# Fitting a helical minibinder to RsfS

A tryptophan lies on a strand of the ribosomal silencing factor RsfS from Porphyromonas, offering a broad ring for a binder to rest against. The site around it also takes in a helical stretch rich in aromatic residues and a charged loop. All structures and outcomes here are model predictions, and experiments might show something different.

Target sequence: MTTSTTTHERTEALVHSIVEGLRAKKGHAITILDLHRLHDRPTDYMIIAESNSPTGISTLEESVREVVEEQAGERPIRVHKGSGEWIAMDYVDAMVHLFTPELRTFYHLEQMWEDADMTRLEDEA

Starting binder, 83 residues: PLFLSDEELEEKFEPLAEFIVEAFKRQPIETVAAALKRIRRKIDDPDTSPPNREFLKIQYEILEELLERKLAEEDDDDDDDDQ

Computed backbone of the complex, before any changes:
Amino acid sequence: MTTSTTTHERTEALVHSIVEGLRAKKGHAITILDLHRLHDRPTDYMIIAESNSPTGISTLEESVREVVEEQAGERPIRVHKGSGEWIAMDYVDAMVHLFTPELRTFYHLEQMWEDADMTRLEDEA
Amino acid sequence: PLFLSDEELEEKFEPLAEFIVEAFKRQPIETVAAALKRIRRKIDDPDTSPPNREFLKIQYEILEELLERKLAEEDDDDDDDDQ
């Protein structure tokens, strides 16, 4: 971990490690919403990903937590697991939202922040 | 037909709405006020889907209460010392 890194560089490393954690356990439809240009933002980034089952979503959460701590030295300040249908993780400067495909369509967070700069990542084989 | 009642929509939306809105507690008042204005605009937008409109209304209610709390905290800091 470095102490001379700017806040922007730290947040970019956080987002990168979140994506690495998602890919390590085959998260798919990974979408990054960059909220920096929205002055009404609750956080700087939202990262959204899918898994087909509650077990898959739990596995993604565990992987993100482990990889982010290992690579970026960060832990979430809050995690909501509810009934296991979706998980949200708050890293202060980024939030992670994990859904089944049905719930992703239902909540449609991309529409809520449609003015954000959106990047949809290609799924890995 | 399969659809969710208002009660079922609230049960599904409220936990995520609360999670997102909790992050505004660490944001300044002007950010919360700006968020309320944007959410109001989207609630009033006829293109907003009915489920999204309900999600936005729940967020609005929670954020409005947060704004009131933040304003009350500012008033307590300033309120009675100019006697």
């Amino acid at each position: 971990m470095t102490t001379s890194t700017t806040t922007h560089e730290r947040t970019e490393a956080l987002v990168h490690s979140i994506v690495e954690g998602l890919r390590a356990k085959k998260g798919h439809a990974i979408t990054i919403l960059d909220l920096h240009r929205l002055h009404d933002r609750p956080t700087d980034y939202m990262i959204i990903a899918e898994s087909n089952s509650p077990t898959g979503i739990s596995t993604l959460e565990e992987s993100v937590r482990e990889v982010v701590e290992e690579q970026a030295g960060e832990r979430p300040i809050r995690v909501h697991k509810g009934s296991g249908e979706w998980i949200a993780m708050d890293y202060v400067d980024a939030m992670v939202h994990l859904f089944t495909p049905e719930l992703r369509t239902f909540y449609h967070l991309e529409q809520m922040w449609e003015d954000a700069d959106m990047t949809r990542l290609e799924d890995e084989a | 037909p399969l659809f969710l009642s208002d009660e079922e929509l609230e049960e599904k939306f409220e936990p995520l709405a609360e999670f997102i809105v909790e992050a505004f507690k660490r944001q300044p008042i002007e950010t919360v006020a700006a968020a309320l204005k944007r959410i109001r605009r989207k609630i009033d937008d006829p293109d907003t889907s009915p489920p999204n409109r309900e999600f936005l209304k729940i967020q609005y209610e929670i954020l409005e209460e947060l704004l009131e709390r933040k304003l009350a905290e500012e008033d307590d800091d300033d309120d009675d010392d100019d006697q």

The binder's helix 1 ran from the target's Phe106 and Tyr107, past Trp86, to Pro42. Helix 2 faced the target's Asp40 loop, and helix 3 faced its Gln111 and Met112. Each variant was made from the parent, the best design up to that point, and compared with it. Edits always refer to the binder.

## The target's strands and helical stretch

F13M+I20M+N52I was a poorer predicted binder than the starting design. Met13 touched the target's Phe106 and Tyr107 as the phenylalanine had, while residue 20 moved from the target's His97 to Met46. Ile52, lacking a polar group, gave up a hydrogen bond to the target's Gln111 and leaned on His108. Trading a ring and a branched side chain for flexible methionines may have loosened helix 1, though no edit was tested alone.

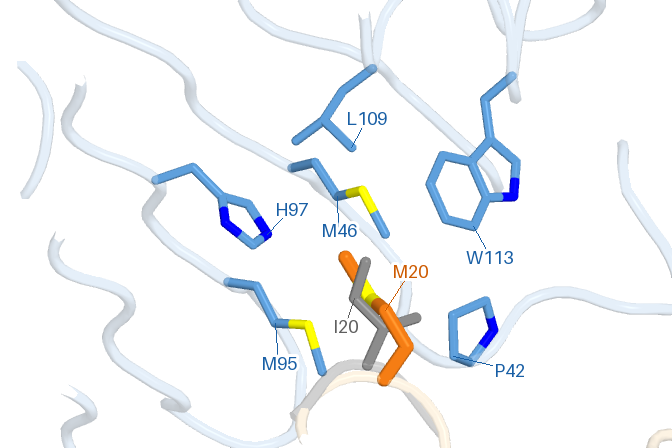
I20M among the target's Pro42, Met46, Met95 and His97, with the old side chain gray, the new one orange and target residues blue. Dashes in these pictures mark polar contacts in a single prediction; only those that persist from model to model count as bonds in the text.

With E22L+F55L+L56H, the modelled interface deteriorated and the binder shifted. Leu22 lay against the target's His80 and Trp86, where Glu22 had met Arg78. Residues 55 and 56 both left the target's Met112: Leu55 also lost Tyr107 and Leu109, settling by His108 and Gln111, and His56 hydrogen-bonded to Gln111. That bond was probably a poor exchange for nonpolar cover over the methionine.

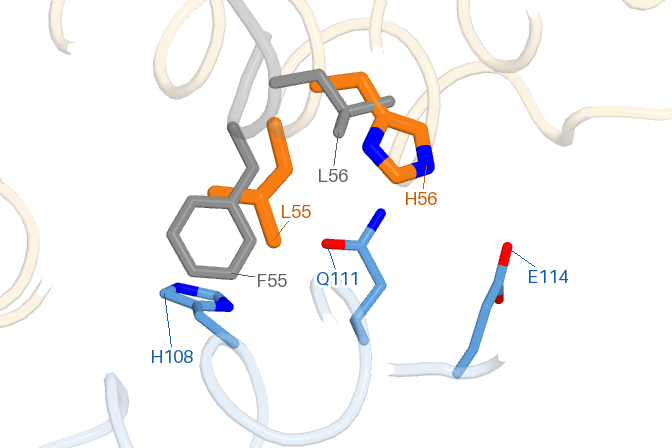
F55L+L56H near the target's His108, Gln111 and Glu114, with the old binder laid onto the new pose.

## Around the target's Asp90 and Asp40

Predicted binding was weaker for A23K+A34N+A35R. Lys23 reached past the alanine's contact with the target's Pro42 to form a salt bridge with Asp90 and a hydrogen bond to the Val92 backbone. The binder's Arg26 lost those same bonds, so the lysine seems merely to have displaced it. Arg35 gained a salt bridge to the target's Asp40 and a contact with Trp113, while Asn34 nearly lost touch with Asp40.

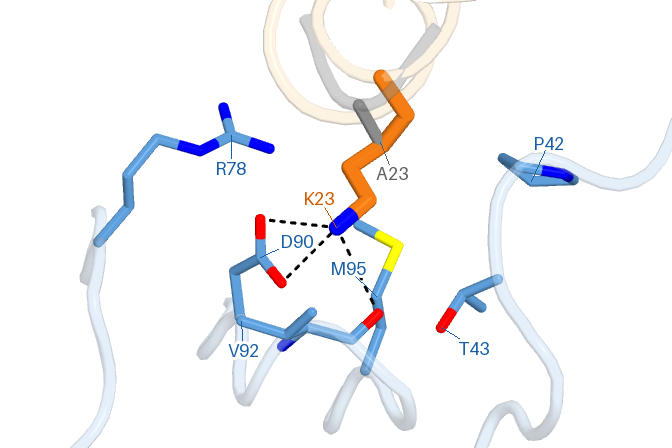
A23K beside the target's Pro42, Asp90 and Val92.

P15T+R38Y scored below the parent. Thr15 kept the proline's contact with the target's Trp86. Arg38 had paired with the target's Asp40, rested on Trp113 and hydrogen-bonded to the Met112 backbone, whereas Tyr38 only hydrogen-bonded to Asp115. A neutral ring cannot replace a positive charge beside an aspartate, which likely contributed to the decline.

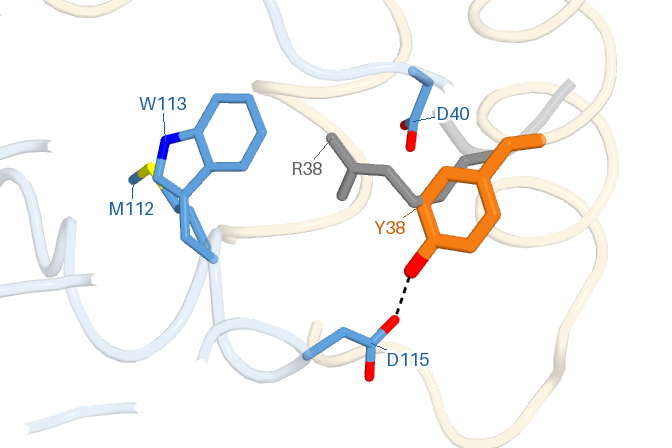
R38Y with the target's Asp40, Met112, Trp113 and Asp115.

F24I+A35N made predicted binding much weaker. Phe24 had spanned the target's Arg41 and Pro42, but the shorter isoleucine reached only the proline. Asn35 added a hydrogen bond to the backbone of the target's Asp40, which alanine had just grazed. Losing a flat ring against the loop plausibly hurt, although these small contact changes do not fully explain so large a drop.

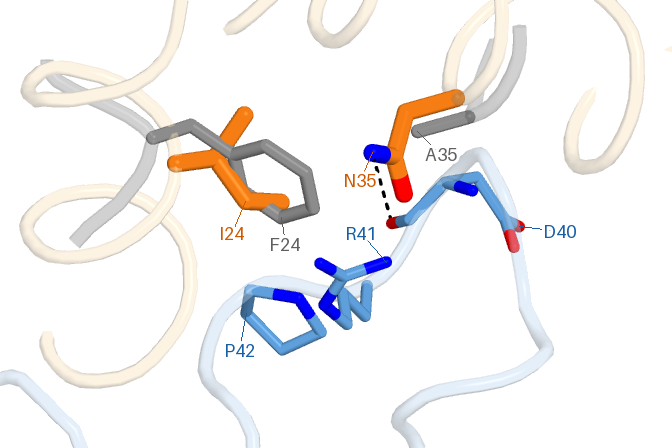
F24I+A35N along the target's Asp40, Arg41 and Pro42.

## The sheet face and the target's Met112

The modelled interface deteriorated with L9F+F19L. Leu9 had touched the target's Phe106, but Phe9 found no lasting partner. Phe19 had nestled among the target's Arg78, Val79, His80, Ala88, Met89, Asp90 and Met95, with a backbone hydrogen bond to Arg78. Leu19 reached only Arg78, His80 and Trp86, suggesting that leucine was too small for this broad patch.

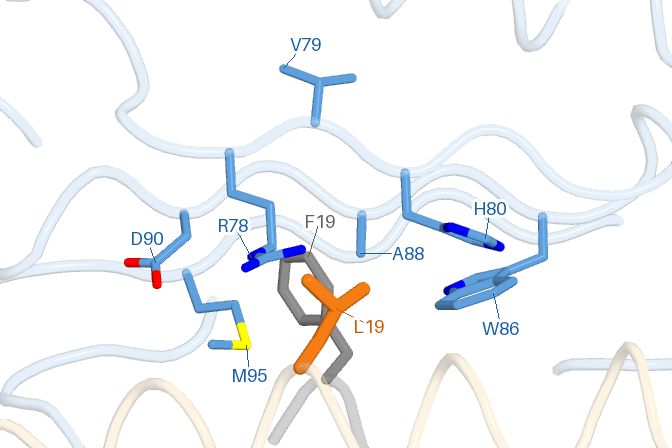
F19L against the target's Arg78, His80, Trp86, Ala88 and Met95.

L56Y+Q59F was a better predicted binder and became the parent. Both new rings lay on the target's Met112, as the leucine and glutamine had. Aromatic faces suit methionine's polarizable sulfur and can bury more of its side chain, so the gain may have come from a closer fit to the same partner. The binder's Phe19 also picked up the target's Trp86, and its Ile20 reached Pro42. Neither edit can be credited separately.

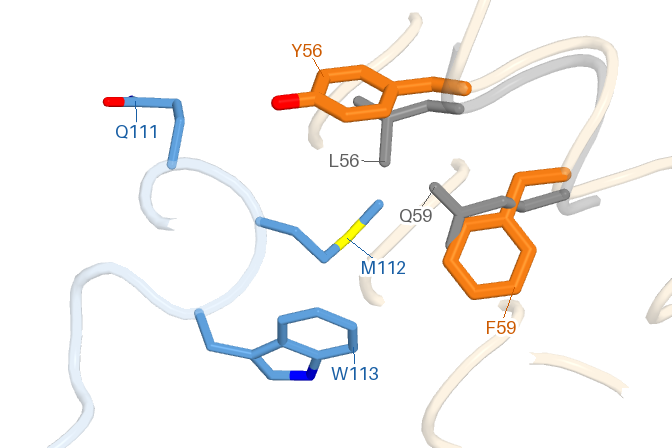
L56Y+Q59F around the target's Gln111, Met112 and Trp113.

## Loops and margins

Q27K+R69E scored about level with the new parent, which was retained. Lys27 still touched the target's Pro42, but lost the glutamine's hydrogen bond to that backbone and brought a positive charge near Arg41. These apparent drawbacks had little net effect. The binder's residue 69 made no lasting target contact with either charge.

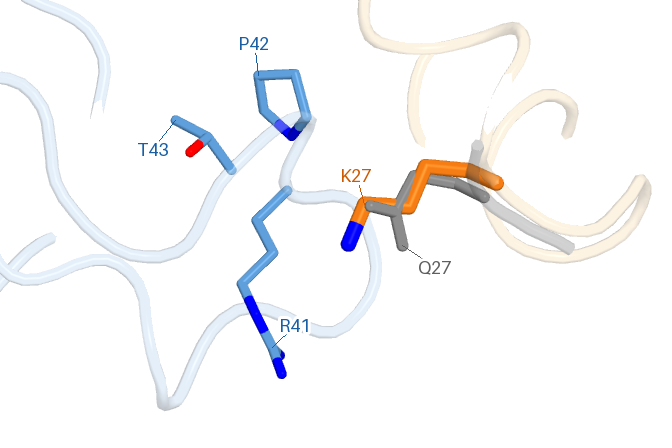
Q27K next to the target's Arg41, Pro42 and Thr43.

F24V+T31N was a poorer predicted binder. Valine, like isoleucine earlier, kept the target's Pro42 but lost Arg41. Asn31 preserved the threonine's hydrogen bond to the backbone of the target's His39, while its packing moved from Asp40 to His39. The repeated loss at position 24 suggested that a ring mattered there.

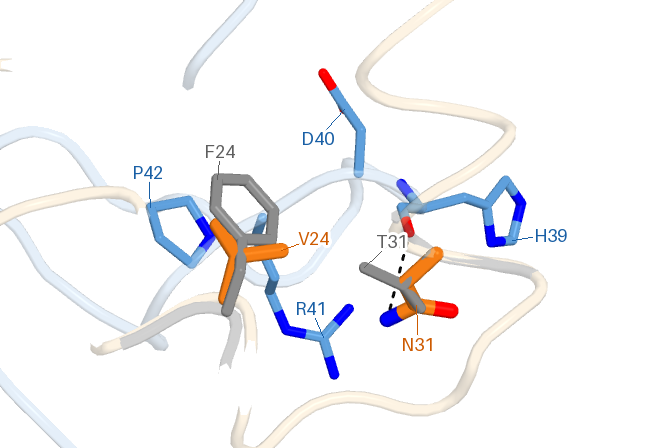
F24V+T31N beside the target's His39, Asp40, Arg41 and Pro42.

Predicted binding was essentially unchanged by D45N+N52S, and the parent stayed. The binder's residue 45 had no steady partner before or after. In this parent, Asn52 hydrogen-bonded to the backbone of the target's Phe106 and Tyr107, whereas the shorter serine only brushed Gln111. Those bonds therefore appeared dispensable.

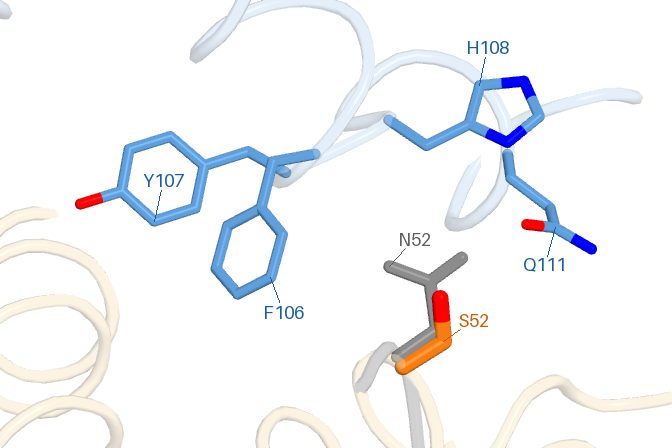
N52S near the target's Phe106, Tyr107 and Gln111.

## The target's Trp86 and the Asp40 loop

L16K+R38P scored below the parent. Leu16 had lain against the target's Trp86 and Tyr107, and lysine kept only Trp86, placing a charge in largely nonpolar surroundings. Pro38 lost the arginine's salt bridges to the target's Asp40 and Asp115, along with its hold on Met112 and Trp113. Proline also lacks the backbone NH that a helix needs, so either edit could have been costly.

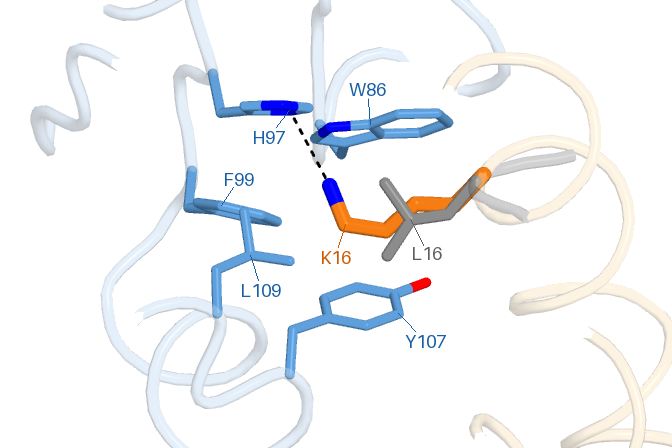
L16K among the target's Trp86, Phe99, Tyr107 and Leu109.

F24Y+A34I left the modelled interface about as good as before and was not carried forward. Tyr24 kept the phenylalanine's contacts with the target's Arg41 and Pro42 and added a hydrogen bond to the Asp40 backbone. Ile34 touched Asp40 as alanine had. Set beside the isoleucine and valine results at position 24, this supported a preference for a ring, with no clear reward for the hydroxyl.

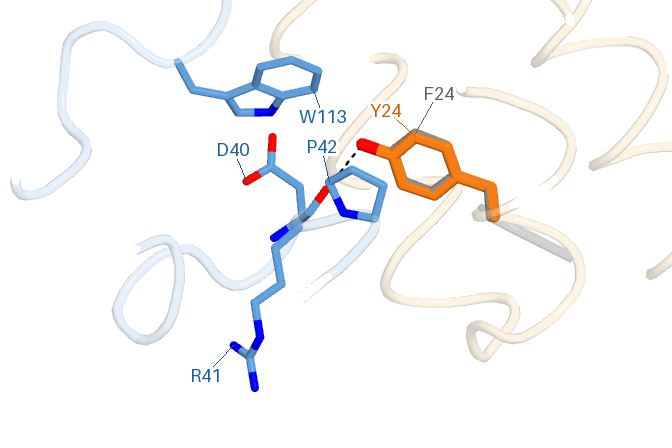
F24Y with the target's Asp40, Arg41 and Pro42.

For L9M+R38P, predicted binding was weaker. Met9 made only glancing contact with the target's Phe106, where leucine had packed. Pro38 again surrendered the salt bridges and the hydrogen bond to the target's Met112 backbone. Every variant that replaced Arg38 had fallen behind, pointing to its importance, though each carried another edit.

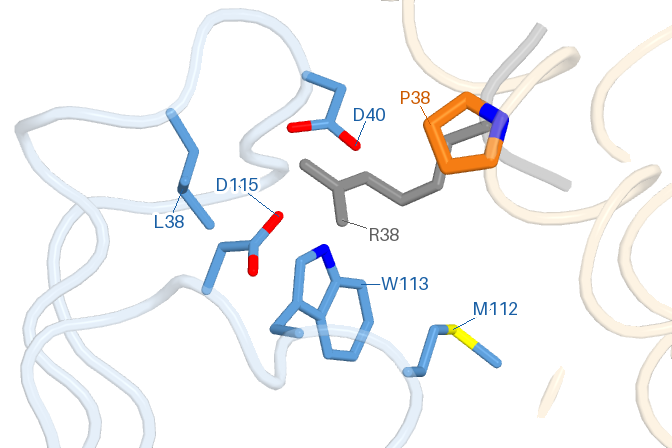
R38P facing the target's Asp40, Met112, Trp113 and Asp115.

## The target's Phe106 and Tyr107

The modelled interface improved with F13Y+A34L+F55K, which became the parent. Tyr13 kept a ring against the target's Phe106 and Tyr107, and Leu34 extended the alanine's contact with Asp40 to His39. Phe55 had by then only grazed the target's Leu109, whereas Lys55 lay along Phe106 and hydrogen-bonded to its backbone. The binder's Leu16 also reached the target's Leu109, and its Ile20 reached Met46. Fuller packing may explain the gain, but no edit was isolated.

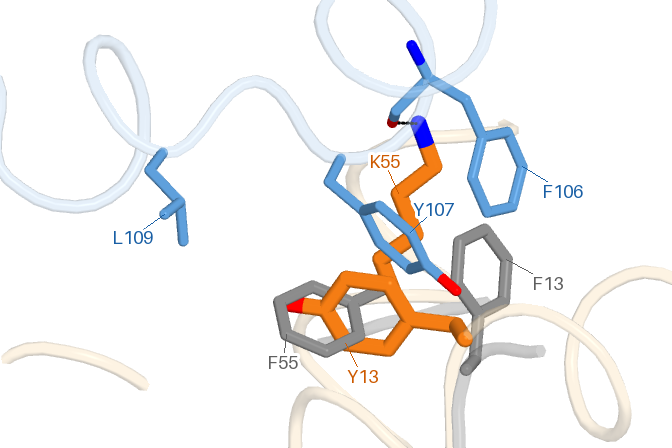
F13Y+F55K beside the target's Phe106, Tyr107 and Leu109.

K12M+K55Q scored about the same as this parent and was set aside. Met12 preserved the lysine's contact with the target's Phe106 and its backbone hydrogen bond to Tyr107, a bond that needs no particular side chain. Gln55 lost the hydrogen bond to the Phe106 backbone and only skimmed that region. Neither lysine seemed essential, which cautions against crediting the preceding gain to the Lys55 bond.

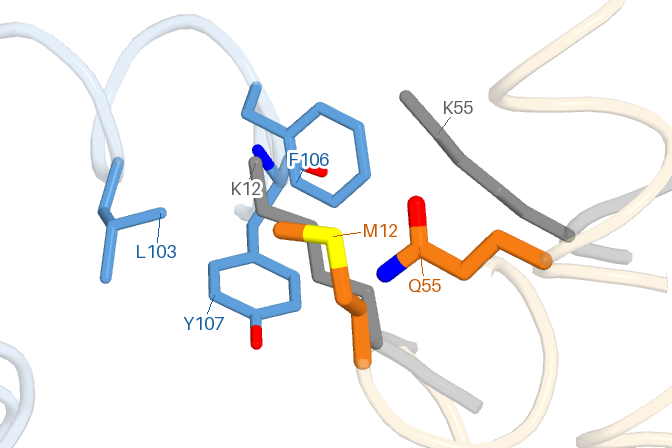
K12M+K55Q near the target's Leu103, Phe106 and Tyr107.

K12H+I39Q+N52A was a poorer predicted binder. His12 made the same contacts as the lysine, but the neighbouring Tyr13 left the target's Phe106 and touched Met112. Gln39 lost the isoleucine's faint contact with Met112, and Ala52 could not keep the asparagine's hydrogen bond to the target's Gln111. Since serine had been tolerated at position 52 in an earlier parent, that lost bond is an uncertain explanation.

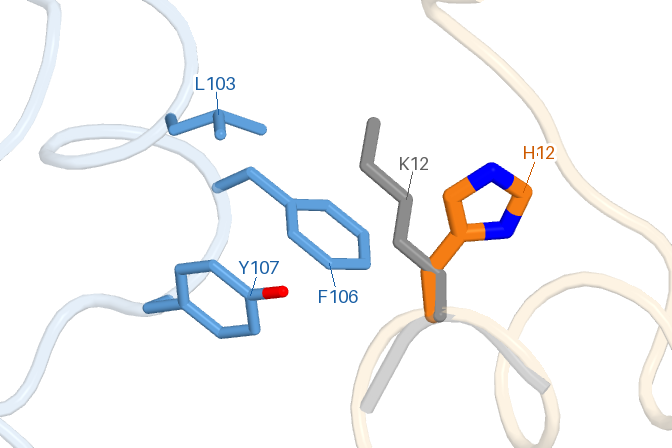
K12H beside the target's Leu103, Phe106 and Tyr107.

## The binder as a whole

The best design combined L56Y+Q59F with F13Y+A34L+F55K. It was a far better predicted binder than the start, and its interface was modelled with confidence.

Final sequence: PLFLSDEELEEKYEPLAEFIVEAFKRQPIETVALALKRIRRKIDDPDTSPPNREKYKIFYEILEELLERKLAEEDDDDDDDDQ

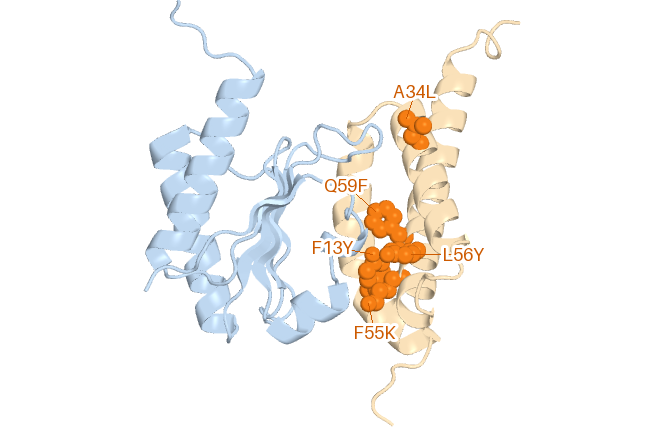
The final complex, with the target pale blue, the binder pale orange and side chains that differ from the start shown as orange spheres.

## What RsfS wants from a binder

Because edits came in groups, the preferences at single positions are inferences. The predictions favor aromatic rings at several binder positions: phenylalanine at 19 on the target's sheet, phenylalanine or tyrosine at 24 against Arg41 and Pro42, and rings at 56 and 59 over Met112. Near the target's Phe106, Tyr107 and Trp86, they favor a ring at binder position 13 and leucines at 9 and 16.

At the target's Asp40, the predictions favor the binder's Arg38, with leucine accommodated at 34 and alanine kept at 35. Binder positions 12, 27, 52 and 55 each accepted some substitution.

The changes to avoid, on this computed evidence, are smaller aliphatic side chains at binder positions 19 and 24, lysine at 16, proline or tyrosine at 38, and a lysine at 23 that competes with the binder's Arg26 for the target's Asp90. Added polar bonds often brought no predicted gain, and the models favored fuller packing that left the Arg38 salt bridge intact.